Mutating a nanobody against an HSF-type DNA-binding domain-containing protein

Target sequence: MREVPALPRGPAAPAAPSPVPGFLAKLWALLEDPDSDDVICWSRNGENFCILDEQRFAKELLPKYFKHNNISSFIRQLNMYGFRKVIALENGIITAEKSSVIEFQHPFFKQGKAHLLENIKRKV

Starting nanobody sequence: DVQLQESGGGLVQAGGSLRLSCAASGSILSMFGIGWWRQAPGKEREFVARILGNGRKKLADSVKGRFTISIDSAENTLALQMNRLKPEDTAVYYCFAIRYRRYWGQGTQVTVSS

The predicted pose of the binder on its target:
């Protein structure tokens, strides 16, 4: 089966493409796959992404895309690339209770803006 | 905290229609997902339909072409339009939502008589 992703073309002529790190390329592919939507998806405005079902993510998607089943290792990689966990506020109060939904954001990781991925740098 | 309240269930003849509604205490447009599951007697809970925050809809194969899922943003309600109902659609229908965690409504009974 051949899949050809429909990527938007940027308005400026890009420099010769640099390969994005494998982690980011896999994360992008995962979020763009409609079959993953019930487990991990973009937020409504495309600015953030959410892991909707932590158990299914670790059991079904991590092995498929990343060859492991350890969500802590996945989150550690997100931190290494500068992703930030979005803190939930209820009635203006930061909840300390653990949530099964985990939300992350990065300024250069946006739905429909694959050309920004090259700006994401791994921390030393 | 999200509270969900289903309505619109009842008894209907095969071939008929029902419209289920789910009211949410928070803005439905702020949910990461919202939808319907159902449970028939003696069976496991079964996925019916859902809408994600990105607007994408999914329906179970068993209801495609007969059921339509939608959000009424003005009324802040989720709807499930059920057409050409079959006795096999008899179940308790549960609204669910995803925000900080998964939330479930109490369920509403749908009974389709032959």
């Amino acid at each position: 089966m051949r899949e050809v992703p429909a990527l938007p073309r940027g308005p400026a002529a890009p420099a010769a493409p640099s390969p994005v790190p494998g982690f980011l390329a896999k994360l992008w592919a995962l979020l763009e796959d409609p079959d993953s939507d019930d487990v991990i998806c973009w937020s409504r405005n495309g600015e953030n992404f959410c892991i909707l079902d932590e158990q299914r993510f670790a059991k079904e998607l991590l092995p498929k895309y990343f060859k492991h089943n350890n969500i802590s290792s996945f989150i550690r990689q997100l931190n290494m690339y500068g992703f930030r966990k979005v803190i939930a506020l209820e009635n203006g109060i930061i909840t300390a209770e653990k949530s099964s939904v985990i939300e992350f954001q990065h300024p250069f990781f946006k739905q429909g803006k694959a050309h920004l991925l090259e700006n994401i740098k791994r921390k030393v | 905290d999200v509270q969900l309240q289903e309505s619109g269930g009842g008894l209907v003849q095969a071939g008929g229609s029902l419209r289920l509604s789910c009211a949410a205490s928070g803005s439905i447009l702020s949910m990461f997902g919202i939808g319907w599951w159902r449970q028939a007697p003696g069976k496991e809970r079964e996925f019916v339909a859902r809408i994600l925050g990105n607007g994408r809809k999914k329906l179970a194969d068993s209801v495609k072409g007969r059921f339509t899922i939608s959000i009424d943003s003005a009324e802040n309600t989720l709807a499930l339009q059920m057409n050409r109902l079959k006795p096999e659609d008899t179940a308790v229908y549960y609204c669910f939502a995803i925000r900080y965690r998964r939330y479930w409504g109490q369920g509403t009974q749908v009974t389709v008589s032959s």

The target was an HSF-type DNA-binding domain-containing protein, and the binder met it with all three complementarity-determining regions (CDRs). CDR1 lay against the target's Arg44 loop and the strands bearing Cys50 and Glu103. CDR2 faced the target's acidic Asp37 and Asp38, while CDR3 reached its loop residues Ala88 and Glu90. Numbering is sequential along each chain rather than by an antibody scheme. All structures, gains and losses described here were computational estimates, not measurements.

In trial 1, under Arg56 to His and Arg102 to Tyr, the interface was predicted to become weaker. Arg56 in CDR2 had formed a salt bridge with target Asp37, while Arg102 in CDR3 had only grazed the target. The variant could not be placed reliably, but losing positive charge near an acidic surface was a plausible cost.

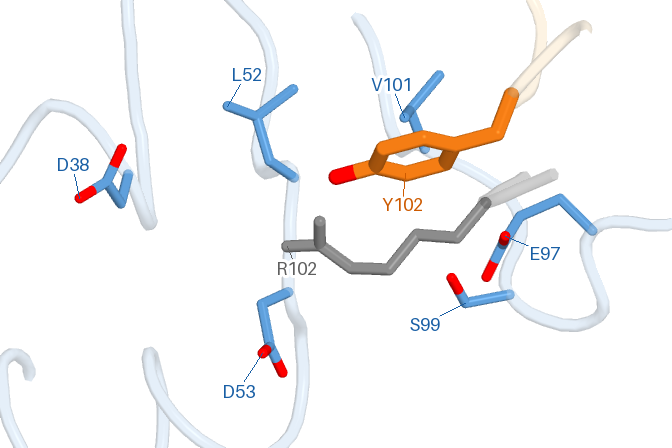
Arg102 to Tyr, with the old side chain gray, the new one orange, and target residues including Asp38, Leu52 and Asp53 blue. In every panel, a dashed line is a polar contact in that particular model; the text goes by what most predictions agree on, which may be fewer bonds.

In trial 2, Phe32 to Gly and Ile98 to Phe made the binder inferior in predicted binding to the working design, still the starting sequence. Phe32 in CDR1 had rested against target Cys50, Leu52, Val101 and Glu103, and Ile98 in CDR3 had brushed the same patch. No dependable structure emerged. Glycine may have left a cavity, or the new ring may have crowded its neighbors.

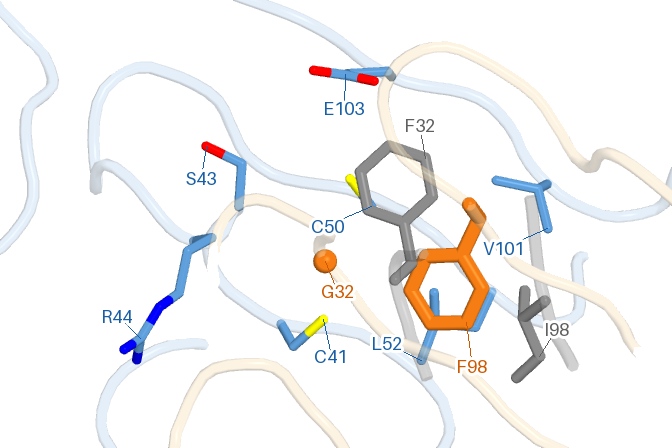
Phe32 to Gly and Ile98 to Phe, near target Cys50, Leu52, Val101 and Glu103.

In trial 3, Arg50 to Lys with Arg99 to Trp seemed unfavorable to binding when modelled. Arg50 in CDR2 had paired with target Asp38, whereas Arg99 in CDR3 had scarcely reached target Val101. Lysine kept the charge but lacked arginine's forked hydrogen-bonding group. With the variant's position uncertain, neither mutation could be singled out.

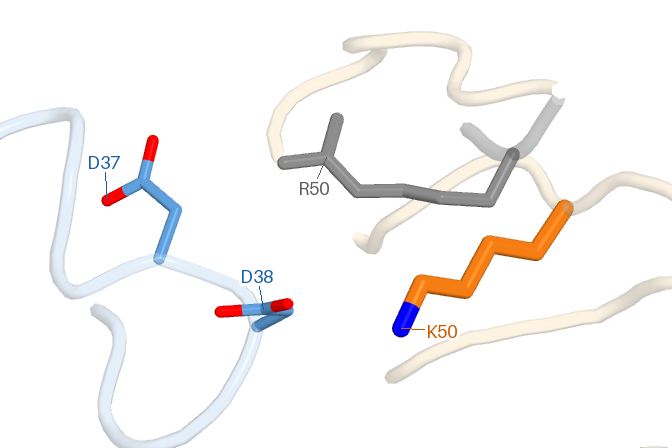
Arg50 to Lys, beside target Asp37 and Asp38.

Trial 4 changed Ser30 to Thr and Ile98 to Val, and a large predicted enhancement of binding followed. The smaller Val98 settled against target Leu52, and Thr30 lightly touched target Ser43 and Asn45, where serine had made no steady contact. Nearby, binder Leu29 gained backbone-to-backbone hydrogen bonds with target Arg44 and Asn45, as did binder Met31 with Arg44, although Leu29 stopped packing against Arg44 and binder Phe32 left target Leu52. Together, the mutations perhaps let CDR1 seat more closely along the target loop. Both entered the working design.

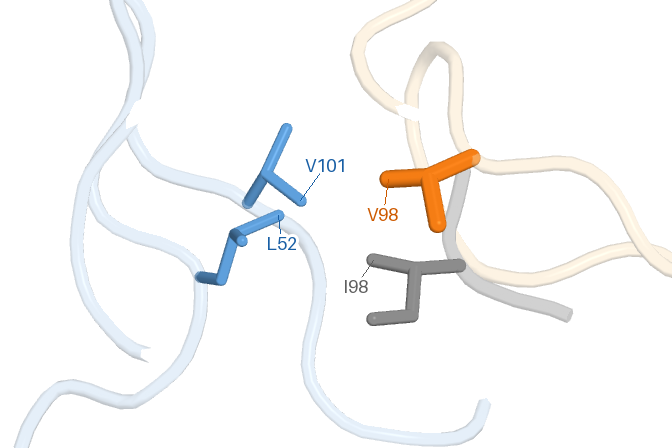
Ile98 to Val, beside target Leu52 and Val101.

According to the structural model, Leu29 to Asp and Arg101 to Ser decreased binding in trial 5. Asp29 kept the backbone bonds and added a salt bridge to target Arg44. In CDR3, however, Ser101 gave up arginine's light contact with target Glu90, and hydrogen bonds from binder Tyr100 to target Val101 and from binder Tyr103 to target Glu90 disappeared. These losses may have outweighed the new bridge.

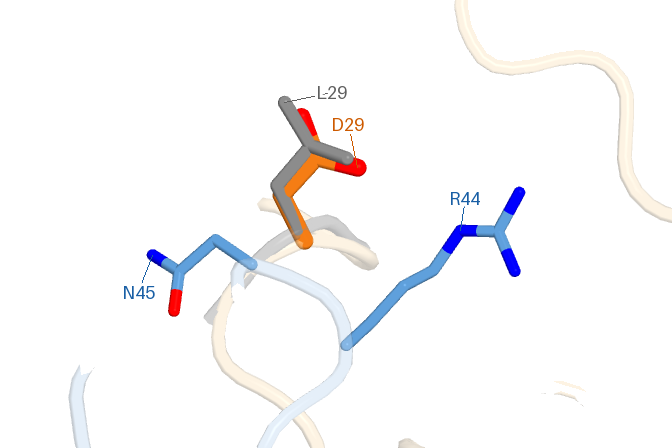
Leu29 to Asp, beside target Arg44 and Asn45.

When Leu29 to Phe and Gly55 to Ser were applied in trial 6, binding was expected to weaken. Phe29 kept the backbone bond to target Asn45 but lost the one to target Arg44, while Ser55 in CDR2 skimmed Arg44 much as glycine had. The bulky ring possibly disturbed the backbone pairing.

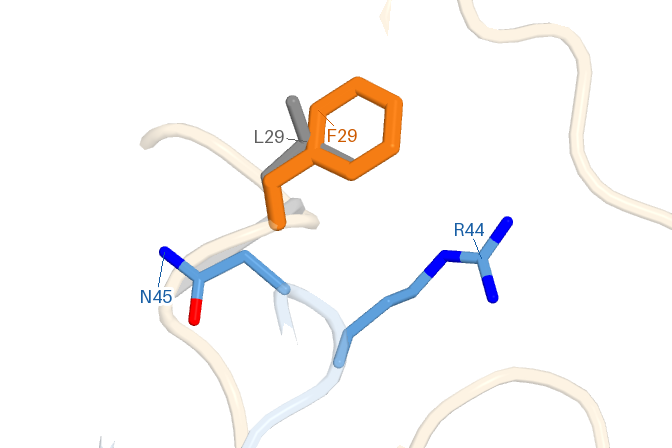
Leu29 to Phe, beside target Arg44 and Asn45.

Under Arg50 to Gly, in trial 7, the computed interface became far weaker. Glycine could not replace the salt bridge to target Asp38, and no convincing bound arrangement was found. Because this mutation stood alone, it showed that the arginine mattered, probably through that charge pair.

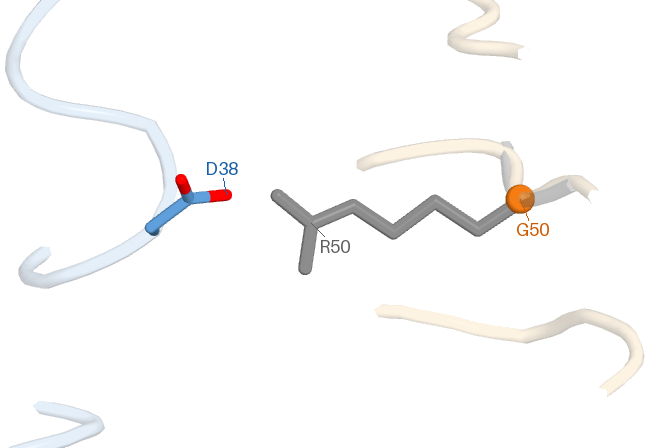
Arg50 to Gly, overlaid on the earlier design's pose, with target Asp38.

In trial 8, Asn54 to Asp and Tyr100 to Phe left predicted binding far inferior to that of the working design. Asn54 in CDR2 had hydrogen-bonded to target Asp37. Aspartate lost this bond and may have been repelled, and binder Arg56 also lost its bridge to Asp37. Phe100, lacking the hydroxyl, lay against target Val86, Ile87 and Ala88, without tyrosine's contact with target Glu90 or its backbone bond to target Val101. Either mutation could have been responsible.

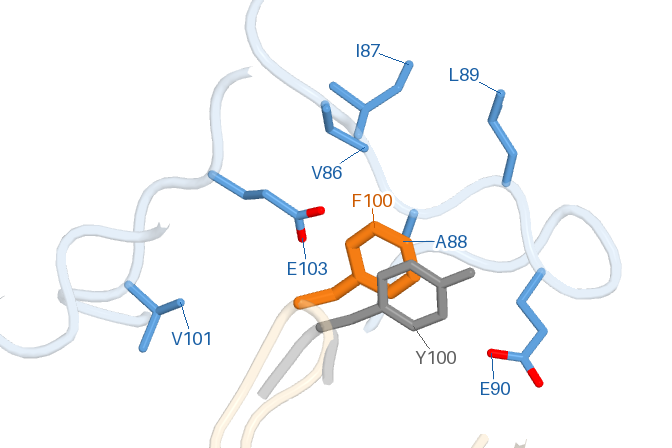
Tyr100 to Phe, near target Val86, Ile87, Ala88, Glu90 and Val101.

In trial 9, Arg56 to Leu with Tyr100 to Ile appeared highly unfavorable to modelled binding. Arg56 had leaned on target Pro34 while bridging to target Asp37, and Tyr100 had covered target Ala88 and Glu90. The new contacts were uncertain, but the aliphatic replacements offered neither the charge nor the broad ring.

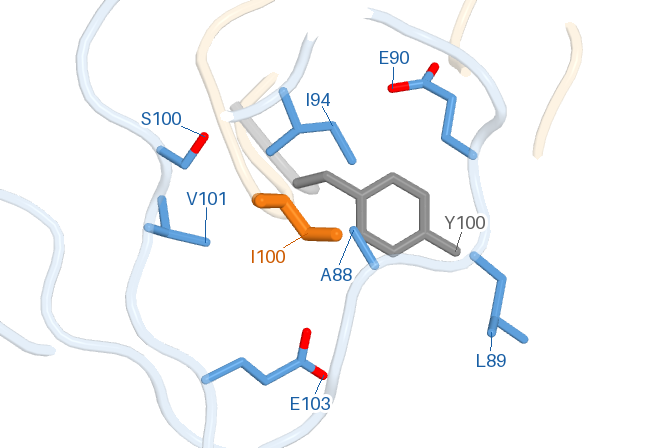
Tyr100 to Ile, overlaid on the earlier design's pose, near target Ala88, Glu90 and Val101.

Trial 10 changed Leu29 to Ser and Phe32 to Trp, and the predicted result was severely impaired binding. Leu29 had paired with the target backbone, and Phe32 had by then nestled among target Cys41, Trp42, Ser43, Asn48, Phe49, Cys50 and Glu103. Tryptophan may have been too large for that pocket, though there was no trustworthy structure to confirm it.

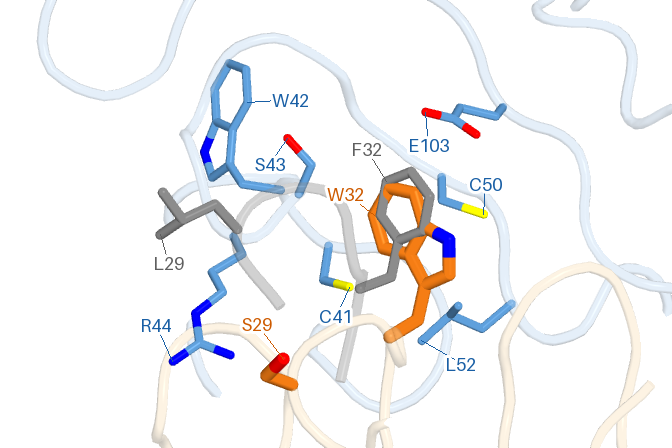
Phe32 to Trp and Leu29 to Ser, near target Cys41, Trp42, Arg44 and Cys50.

According to the model, Met31 to Ala and Arg56 to Val greatly decreased binding in trial 11. Met31 had bonded to target Arg44 through its backbone, as alanine could in principle do, whereas valine could not reproduce the salt bridge to target Asp37. The variant's placement was unresolved. Every replacement of Arg56 had fared worse, but always alongside another mutation.

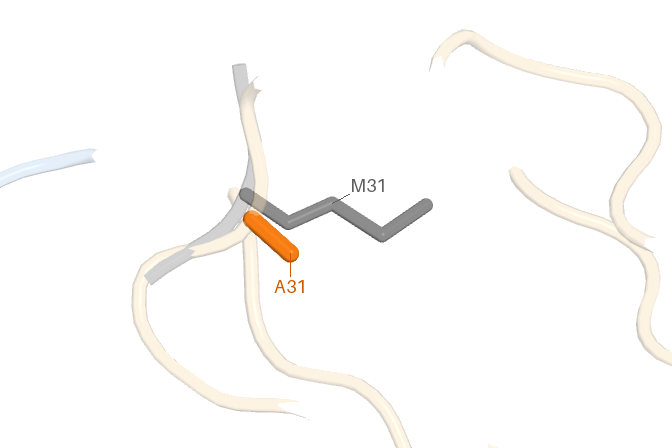
Met31 to Ala, overlaid on the earlier design's pose.

When Leu29 to Asp and Leu52 to Ile were applied to the binder in trial 12, binding was expected to strengthen. Asp29 traded the backbone bond to target Arg44 for a salt bridge and added hydrogen bonding to target Asn45. Ile52 in CDR2 lay against target Asp37 as leucine had, although binder Asn54 lost its bond there. The contrast with trial 5 suggested that losing Arg101 had been the earlier problem, but Ile52 might also have helped here. Both mutations were carried forward.

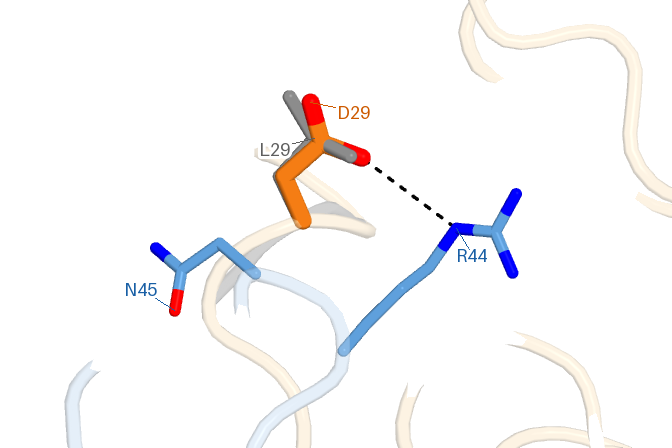
Leu29 to Asp, with target Arg44 and Asn45.

Under Asp29 to His, in trial 13, the interface was predicted to become much weaker. Histidine retained backbone pairing with target Asn45 but lost the additional hydrogen bond there and the salt bridge to target Arg44. This single mutation supported the value of a small, negative side chain beside that arginine.

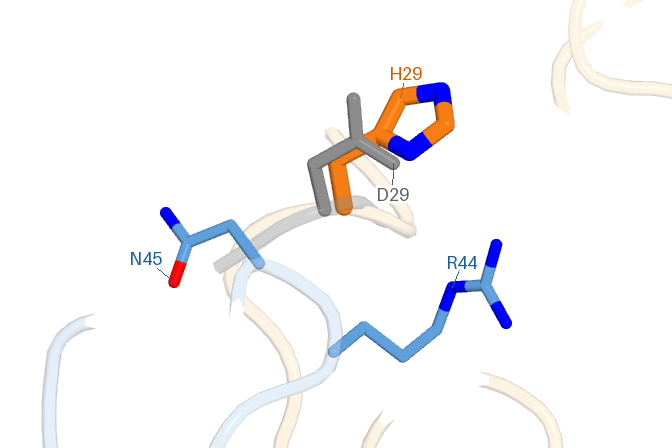
Asp29 to His, beside target Arg44 and Asn45.

In trial 14, Thr30 to Ser and Arg101 to Gly made the binder markedly inferior to the working design in computed binding. Thr30 had only brushed target Ser43 and Asn45, but Arg101 had come to form a salt bridge with target Glu90. The variant had no well-defined position. Glycine removed the charge and may have loosened CDR3, although the return to serine could have contributed.

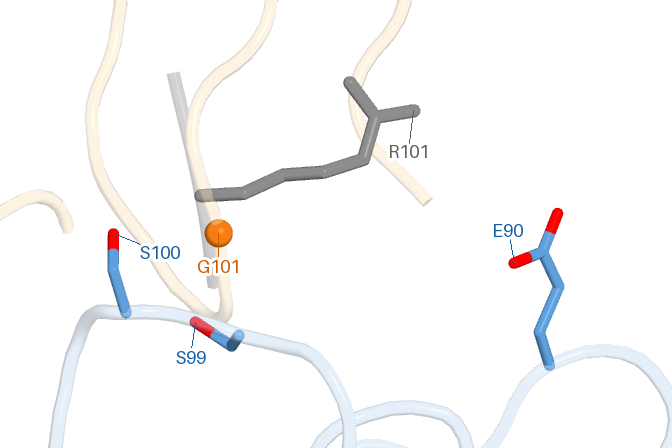
Arg101 to Gly, near target Glu90, Ser99 and Ser100.

In trial 15, Gly55 to Asp seemed favorable to binding when modelled. Glycine had grazed target Arg44, and aspartate made no steady target contact, so its own contacts did not explain the gain. The effect was perhaps indirect, through the shape of CDR2: binder Ile52 now also met target Cys41, and binder Asn54 formed hydrogen bonds with target Arg44. Asp55 joined the working design.

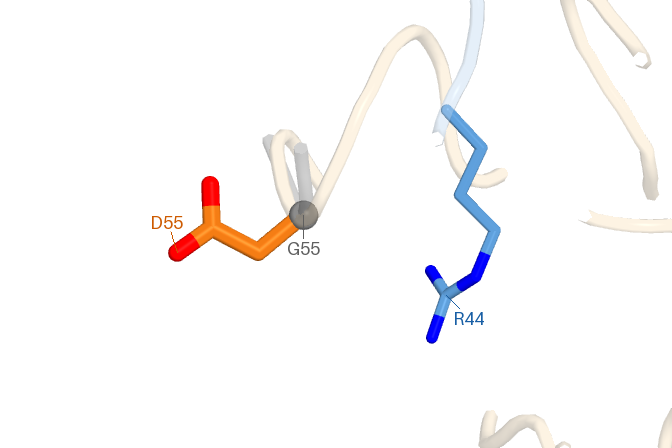
Gly55 to Asp, with target Arg44.

Trial 16 changed Thr30 to Ile and Phe32 to Tyr, and a predicted impairment of binding followed. Ile30 touched the target as lightly as threonine had. Tyr32 stayed in the pocket and hydrogen-bonded to target Glu103, but lost contact with target Asn48. Binder Asp29 also lost its bridge to target Arg44, and the bonds of binder Asn54 rearranged. Accommodating the hydroxyl or the larger Ile30 may have shifted CDR1, and neither was kept.

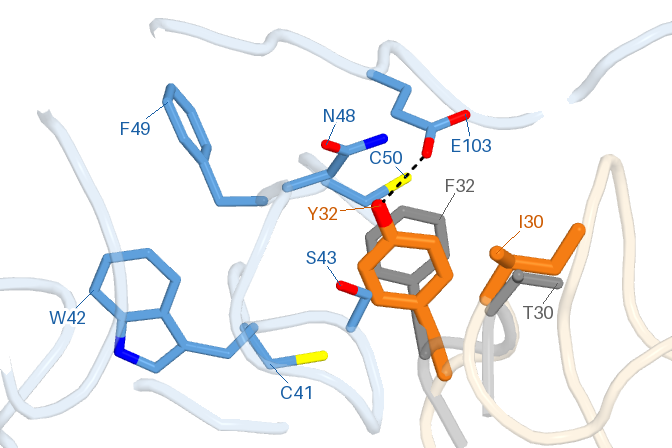
Phe32 to Tyr and Thr30 to Ile, near target Ser43, Asn48, Cys50 and Glu103.

The best design overall carried Leu29 to Asp, Ser30 to Thr, Leu52 to Ile, Gly55 to Asp and Ile98 to Val. Its interface was modelled with confidence, and its predicted binding was far better than at the start.

Final nanobody sequence: DVQLQESGGGLVQAGGSLRLSCAASGSIDTMFGIGWWRQAPGKEREFVARIIGNDRKKLADSVKGRFTISIDSAENTLALQMNRLKPEDTAVYYCFAVRYRRYWGQGTQVTVSS

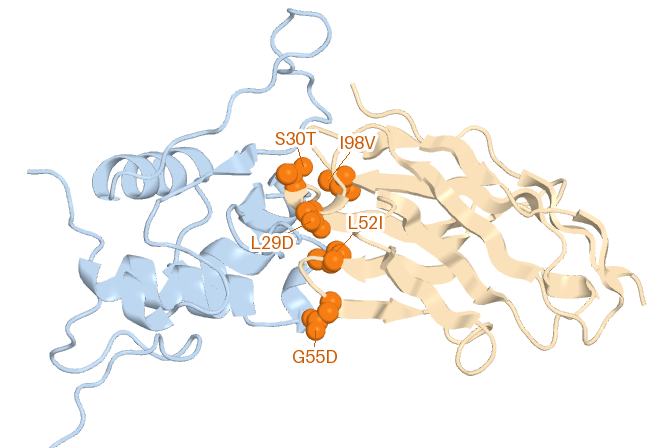
The final complex, with the target pale blue, the binder pale orange, and side chains that differ from the start as orange spheres.

Against this target, the predictions favored a CDR1 that paired its backbone with the target's Arg44 and Asn45, with aspartate at binder position 29 and phenylalanine in the pocket at 32. They favored arginines at 50, 56 and 101, opposite target Asp38, Asp37 and Glu90 respectively, and tyrosine at 100 against target Ala88 and Glu90. The binder's beta-branched Thr30, Ile52 and Val98, neutral Asn54 and acidic Asp55 completed the arrangement. Only Asp29, Arg50 and Asp55 were supported by single mutations, so the other preferences were less certain. The changes to avoid were removing those arginines, placing a ring at 29, making the side chain at 32 larger or smaller, replacing Tyr100, and setting a negative charge at 54 beside target Asp37.